Researcher: The target is a katanin p80 subunit C-terminal domain-containing protein from Mesangiospermae.

Target sequence: MPSASDEDAVADLLEQHDQFISSMQSRFAKLQAVHRYWERNDIKGAISAIEKMADYAVLVDVMSIVIEKMDIVTLDICTCLLRLLSGLLGSDMDRHLSICLEMLLKLVRVFGSMIYSTISASTPVGVDIEAEQRFERCNLCFIELEKVKRSLPSLTRRGGSVSKSAQELNLALQEVS

Starting minibinder: MSLAQQILIRILQELLDEYDEFVDSLLDSSDDDGDDDDDDDDDLLLSKREHFRSEVERQIEKERRQ

Predicted structure:
Amino acid sequence: MPSASDEDAVADLLEQHDQFISSMQSRFAKLQAVHRYWERNDIKGAISAIEKMADYAVLVDVMSIVIEKMDIVTLDICTCLLRLLSGLLGSDMDRHLSICLEMLLKLVRVFGSMIYSTISASTPVGVDIEAEQRFERCNLCFIELEKVKRSLPSLTRRGGSVSKSAQELNLALQEVS
Amino acid sequence: MSLAQQILIRILQELLDEYDEFVDSLLDSSDDDGDDDDDDDDDLLLSKREHFRSEVERQIEKERRQ
């Protein structure tokens, strides 16, 4: 028969396990909600749902897939993603940071030149409504990318793969800026 | 298989892998003192592992069908 000290150790292990399971079940329920938008091909709706959930683990799960499916990312989607990803750089978990930096790098490589060149030509006042809307989307992206630039120095000092990814992203941002 | 089904199945597989790593870390911690005659502790944890694994695998199969 176990001693009282052994019973406390067992209870601690089982509580750790139950807390982990509860956390994963909550995360999965959120992912199922996101998946319903995806079933309808409503990518912007999916991203909006992730934003409302305010759960870095859910955001990272979805980004780990989107990284391999960049063809679904439009400028409108990029705007939404950059806002979430700039916030995700505040995470203290290496997995979150690694996925975030990889996703940011891919967004910069696809959209960076367009974003910064559009902002550099910011004087085309009086252009049609579509041009103004495109400028506004690029401006929103620019704002978030400037926040990302300010986060990179501390990430380059973190070490390991996060530091390497932060350095690569910094170089990519310099090239398009 | 649709893109949405592929995404959900991959996420479920990753969750299962993450869970298995977590349980492995708990089992390693309980073995560390070199005296682990408490089979009931391992049986209960392993029973919870099998239940969770079965639930995830059932969900994956459900997604593969529709």

Modeller: Every structure and outcome here is computational, so a prediction, not an assay, decides each verdict.

Researcher: Does the binder keep its affinity with phenylalanine in place of both Ala4 and Leu45?

Modeller: Predicted affinity actually increases, and this mutant becomes the baseline. Ala4 touches target Trp38 and Glu39, with a backbone hydrogen bond to His35; the larger Phe4 lies against target Val34, His35, Trp38 and Ile65. On the binder's second helix, Phe45 keeps target His17 and adds Leu14. Both rings plausibly cover more nonpolar surface, but neither can take the credit alone.

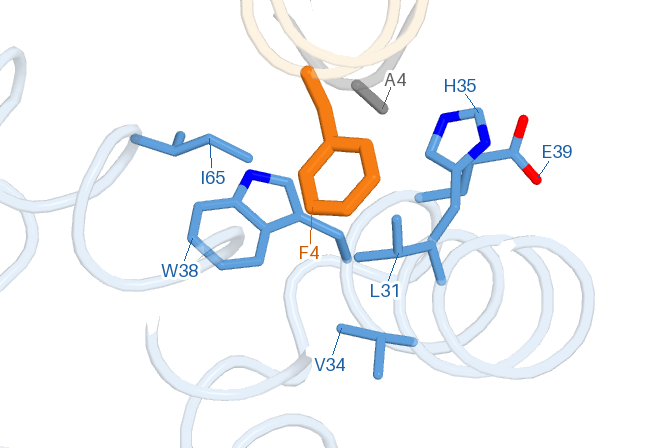
Phenylalanine (orange) in place of binder Ala4 (gray), with target residues in blue, including Val34, His35, Trp38 and Ile65. The close-ups each come from a single predicted structure, whose polar contacts are dashed; the description keeps to bonds found in a majority of the models.

Researcher: Is lysine in place of Phe4, with methionine in place of Phe22, predicted to improve on the baseline?

Modeller: No, it is a large step backward. In the baseline, Phe4 covers the patch around target Trp38, while Phe22 rests on target Gln16, His17 and Phe20. The mutant cannot be placed reliably on the target, so its contacts are unknown. Losing a ring toward each end of the first helix may remove too much support.

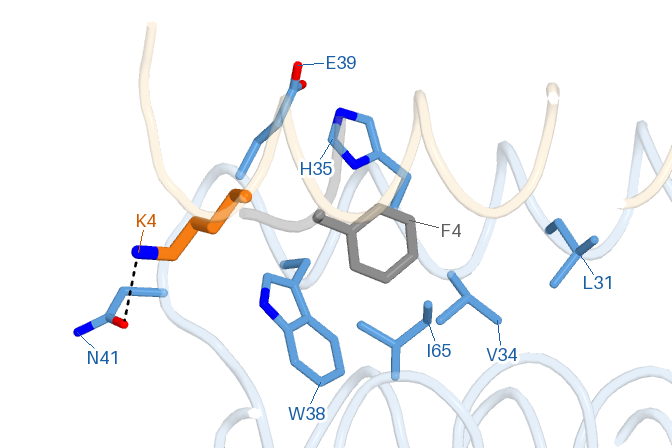
Lysine in place of binder Phe4, with target residues including His35, Trp38 and Glu39.

Researcher: Does arginine in place of Leu8, with valine in place of Glu14, compromise recognition of the target?

Modeller: Yes, predicted recognition suffers. Arg8 keeps leucine's contact with target His35, adding a hydrogen bond to it and a salt bridge to target Glu39. Binder position 14 only grazes the target either way. However, binder Phe4 loses target Val34 and Ile65 as other contacts rearrange. The new polar bonds may not repay that disturbance, though either mutation could be responsible.

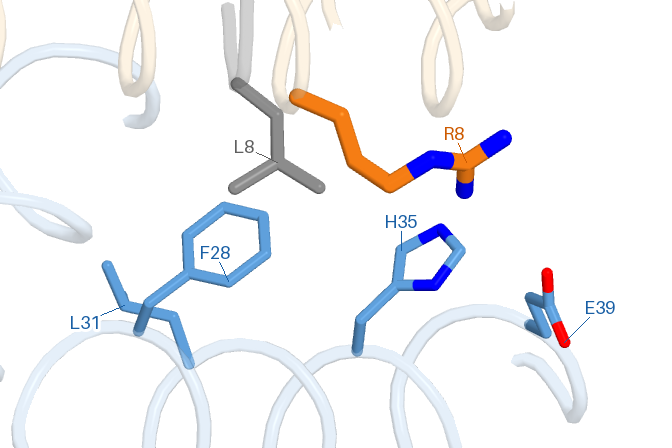
Arginine in place of binder Leu8, with target Phe28, Leu31, His35 and Glu39.

Researcher: Sort asparagine in place of Arg10 into one of three bins: stronger binder, weaker binder or no change.

Modeller: Weaker binder, by prediction. Arg10, on the first helix, forms a salt bridge with target Glu68. Asparagine is shorter and neutral and makes no lasting contact, so the missing charge pair is the likely cost.

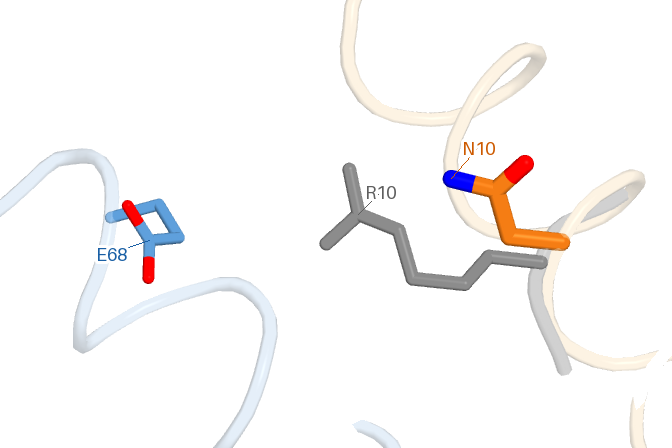
Asparagine in place of binder Arg10, with target Glu68.

Researcher: What's the binding outcome of asparagine in place of Glu18?

Modeller: A predicted reduction. Glu18, on the same helix, pairs with the positive charge of target Arg27, whereas Asn18 merely brushes target Phe20. Binder Phe4, Leu8 and Ile11 also lose some packing, suggesting that the salt bridge helps seat the helix.

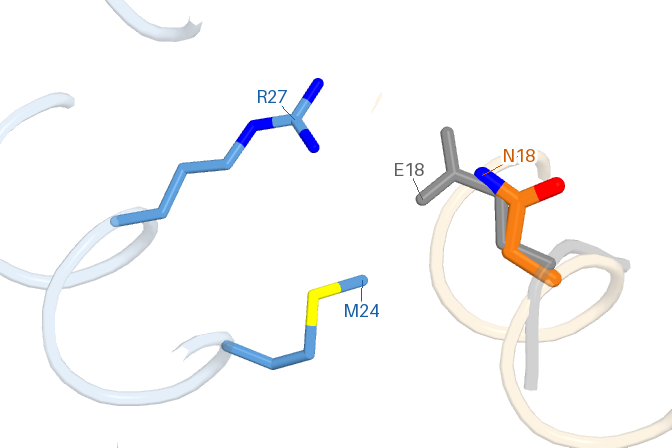
Asparagine in place of binder Glu18, with target Met24 and Arg27.

Researcher: Does asparagine in place of Phe4, with threonine in place of Phe22, leave affinity intact?

Modeller: No, computed affinity drops. Asn4 hydrogen-bonds to target Trp38 and Asn41 but gives up the ring's contacts with Val34, His35 and Ile65. Thr22 retains only target Phe20. The binder shifts, and its Tyr19 loses a hydrogen bond to target His17. Small polar side chains seem a poor exchange for this pair of rings.

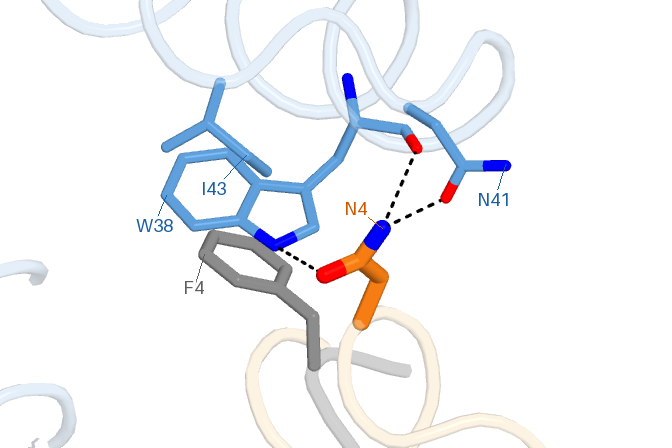
Asparagine in place of binder Phe4, with the old binder laid onto the new pose beside target Trp38, Asn41 and Ile43.

Researcher: Is serine in place of Asp36 expected to be an improvement?

Modeller: No, the two are predicted to be roughly equal. This position lies in the loop between the binder's helices, where neither side chain holds on to the target. Asp36 stays.

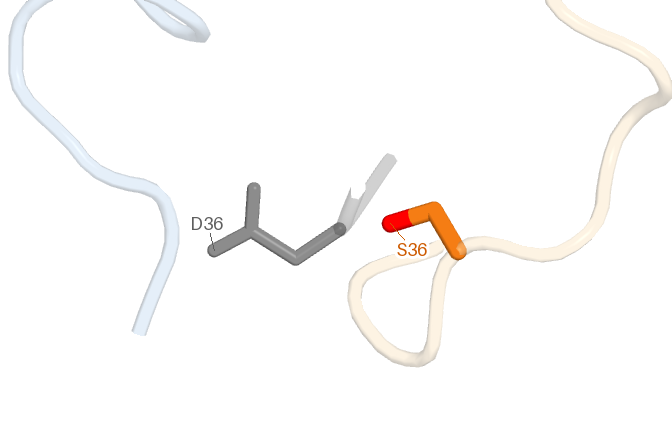
Serine in place of binder Asp36, with the old binder laid onto the new pose and no target residue near enough to draw.

Researcher: Does alanine in place of Arg49 compromise recognition?

Modeller: Yes, modelled recognition is compromised. Both side chains, on the second helix, only skim target His17, so the contacts do not explain the loss.

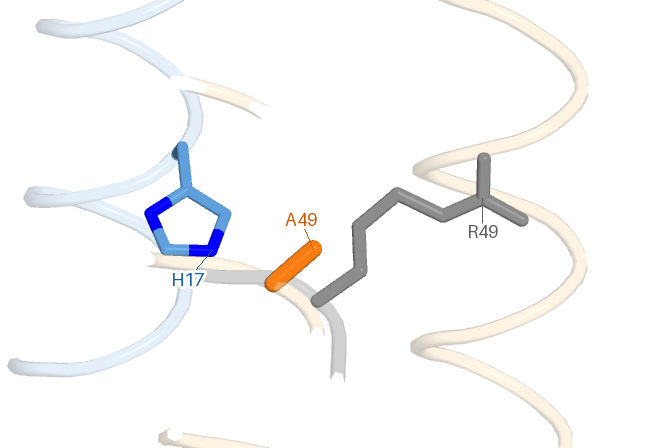
Alanine in place of binder Arg49, with target His17.

Researcher: Stronger, weaker or unchanged: where does tyrosine in place of Leu12, with histidine in place of Leu26, belong?

Modeller: It is predicted to be weaker. Tyr12 rests on target Phe28, as leucine does. His26 keeps target Leu13 and exchanges packing against target Gln16 for a hydrogen bond. Little visible is lost, so the cause is unclear; partly burying more polar groups may carry a cost.

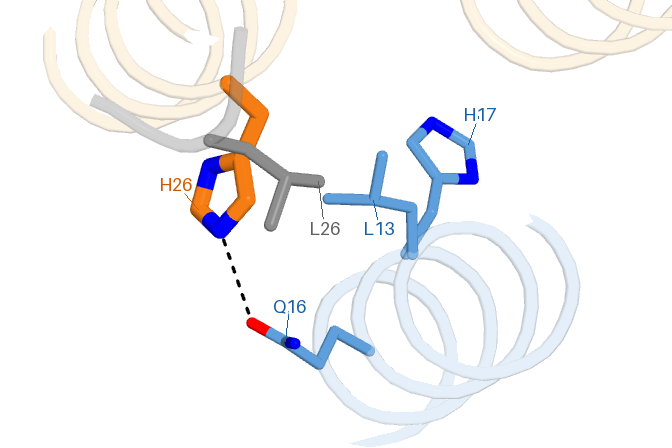
Histidine in place of binder Leu26, with target Leu13, Gln16 and His17.

Researcher: What happens to binding with glutamate in place of Gln59?

Modeller: It is predicted to fall. Gln59, late in the second helix, leans on target Phe28, while Glu59 scarcely reaches target Phe28 or Gln32. In this pose, a charged group may settle less readily against the ring.

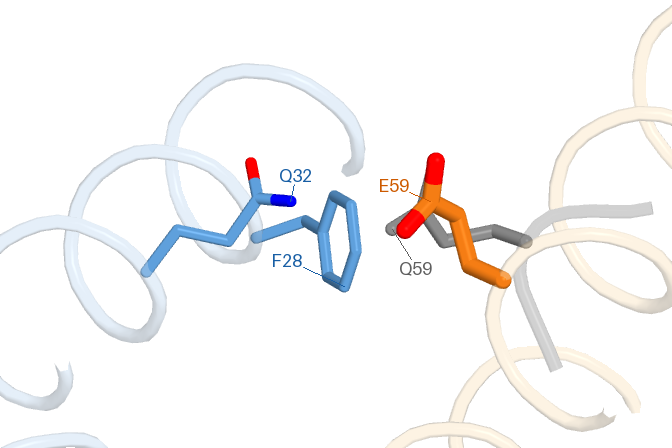
Glutamate in place of binder Gln59, with target Phe28 and Gln32.

Researcher: Does tyrosine in place of Leu8 leave affinity intact?

Modeller: Predicted affinity in fact rises greatly, making this the new baseline. Leu8 meets only target His35, whereas Tyr8 spans target Leu31, His35 and Trp38. The binder also repositions: its Phe4 leaves target Val34, His35 and Ile65 for Ile43 and Ile72, and its Leu3 reaches target Ile72 too. This single mutation accounts for the gain, probably through both the broad ring's fit and the new seating.

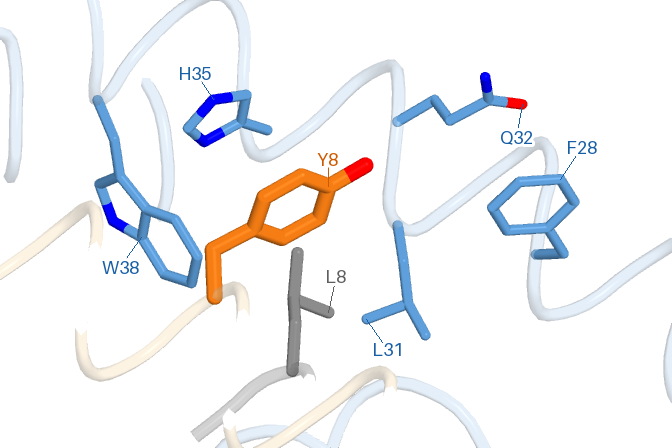
Tyrosine in place of binder Leu8, with target residues including Leu31, His35 and Trp38.

Researcher: Is methionine in place of Glu18 predicted to improve on that baseline?

Modeller: No, it is a long step backward. Methionine keeps the contact with target Met24 and removes a negative charge near target Asp61, but forfeits the salt bridge to target Arg27. Binder Leu3 and Phe4 also lose their new isoleucine contacts. With both asparagine and methionine faring worse, the charge appears to be what matters.

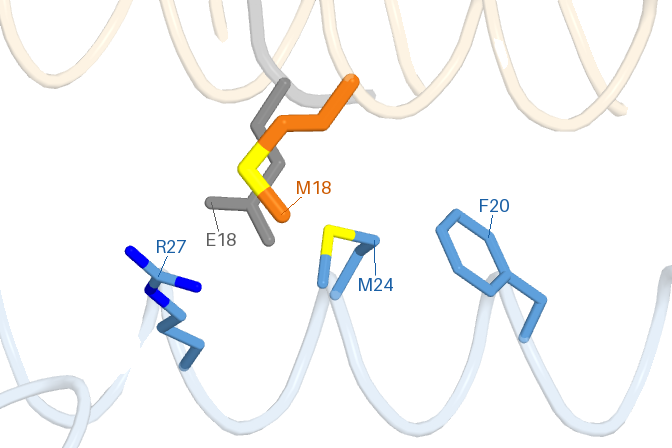
Methionine in place of binder Glu18, with target Phe20, Met24 and Arg27.

Researcher: Does alanine in place of Asp35 compromise recognition?

Modeller: No, predicted recognition is essentially unaffected. Neither residue engages the target steadily from this loop position. Binder Ile7 picks up target Trp38 without evident benefit, and the baseline stands.

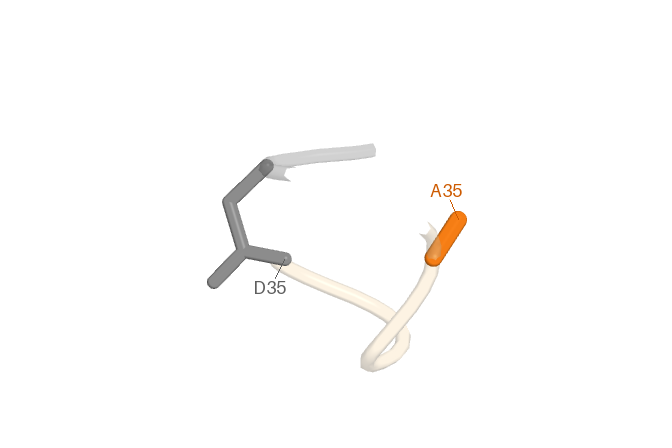
Alanine in place of binder Asp35, with the old binder laid onto the new pose and no target residue within drawing range.

Researcher: Which bin fits threonine in place of Ile11, with leucine in place of Phe45: stronger, weaker or no change?

Modeller: Much weaker, as computed. Ile11 nestles among target Leu31, Trp38, Asp61, Val62 and Ile65; the smaller, polar threonine keeps only Leu31 and Asp61. Leu45 holds target His17 but loses Leu14, and binder Tyr8 loses target Trp38. An underfilled pocket at position 11 is a plausible cause, though the mutations are not separated.

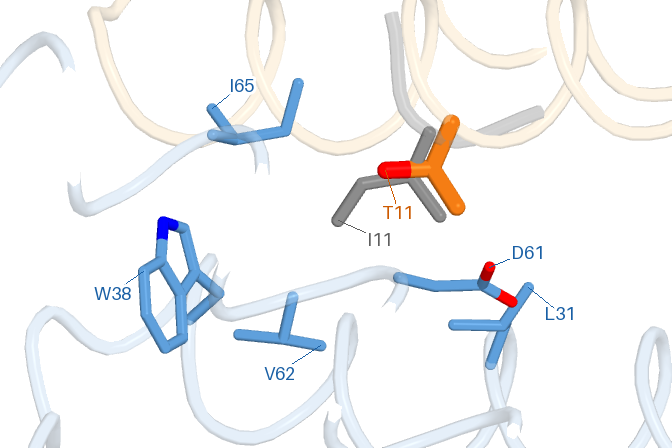
Threonine in place of binder Ile11, with target Leu31, Trp38, Asp61, Val62 and Ile65.

Researcher: What's the outcome of threonine in place of Asp33, with glutamate in place of Gln59?

Modeller: No meaningful shift in predicted binding, so neither is kept. Binder loop position 33 has no stable contact either way. Gln59 now touches target Phe28 and hydrogen-bonds to target Gln32; Glu59 loses that bond but stays against both. That retained packing may explain why glutamate is tolerated this time, although compensation by Thr33 cannot be excluded.

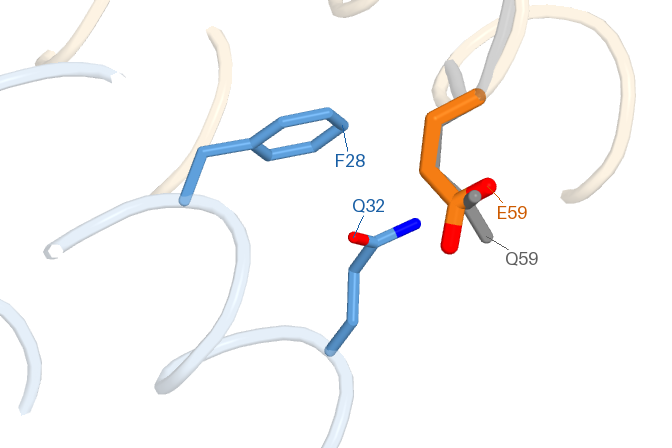
Glutamate in place of binder Gln59, shown beside target Phe28 and Gln32.

Researcher: Does glutamate in place of Asp43 leave affinity intact?

Modeller: Yes, expected affinity is about the same. The mutation preserves the charge at a second-helix position with no persistent target contact. The baseline keeps Asp43.

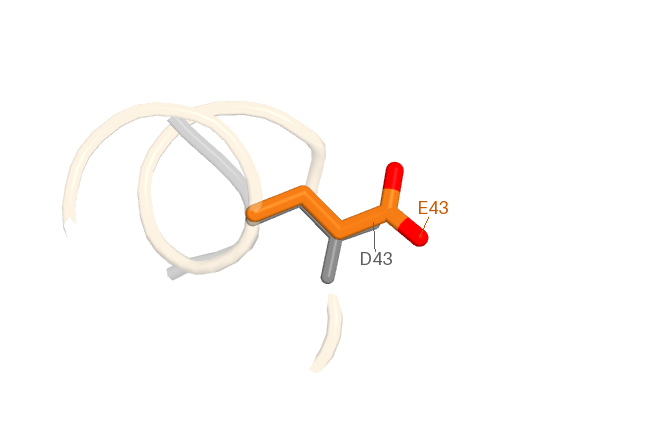
Glutamate in place of binder Asp43, with no target residue close enough to show.

Researcher: Is alanine in place of Phe4, with leucine in place of Tyr8, a predicted improvement?

Modeller: No, it is a major step backward. Both positions revert to their starting residues. Ala4 regains its backbone hydrogen bond to target His35 and touches Trp38 and Glu39, but misses target Ile43 and Ile72. Leu8 keeps only target His35. This fits the earlier gain from Tyr8, without isolating Phe4's share.

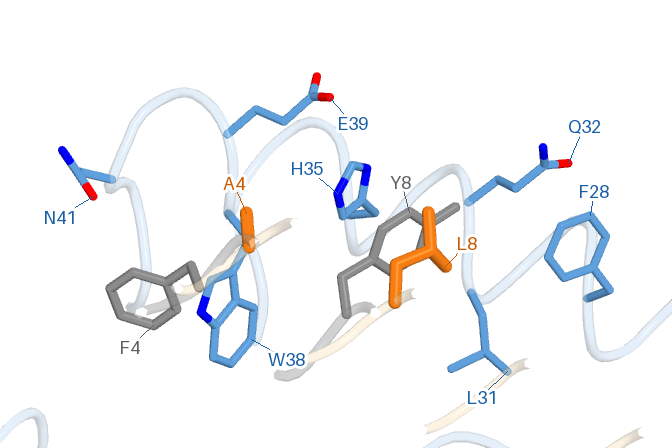
Alanine in place of binder Phe4 and leucine in place of Tyr8, with target residues including Leu31, His35, Trp38 and Glu39.

Researcher: Which design is best overall?

Modeller: The one with phenylalanine in place of Ala4 and Leu45, and tyrosine in place of Leu8. It is predicted to bind far better than the start, with a confidently modelled interface.

Final sequence: MSLFQQIYIRILQELLDEYDEFVDSLLDSSDDDGDDDDDDDDDLFLSKREHFRSEVERQIEKERRQ

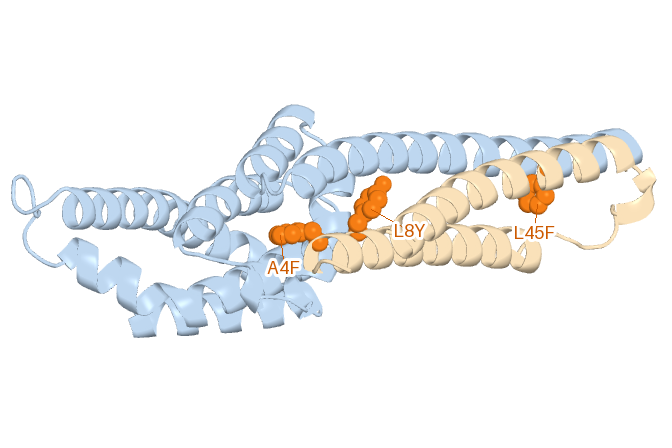
The final complex, with the target pale blue, the binder pale orange, and its changed side chains Phe4, Tyr8 and Phe45 as orange spheres.

Researcher: What does this target want from a binder?

Modeller: The predictions favor broad, largely nonpolar packing around target Leu31, His35 and Trp38. Tyrosine at binder position 8 has the clearest support. Phenylalanine at 4 and isoleucine at 11 complete that cluster, though their evidence comes from paired mutations. The same caveat applies to binder Phe22, Leu26 and Phe45, which join Tyr19 around target His17, and to binder Leu12 on target Phe28.

They also favor matched charges beside that surface: glutamate at binder position 18 for target Arg27, and arginine at 10 for target Glu68. Binder Arg49 is worth keeping despite its unexplained role, and glutamine is the safer choice at 59. The mutations at binder positions 33, 35, 36 and 43 offer no evident gain.

What the predictions discourage is removing either of those salt bridges, shrinking the packed side chains, or giving up nonpolar contact for an extra hydrogen bond.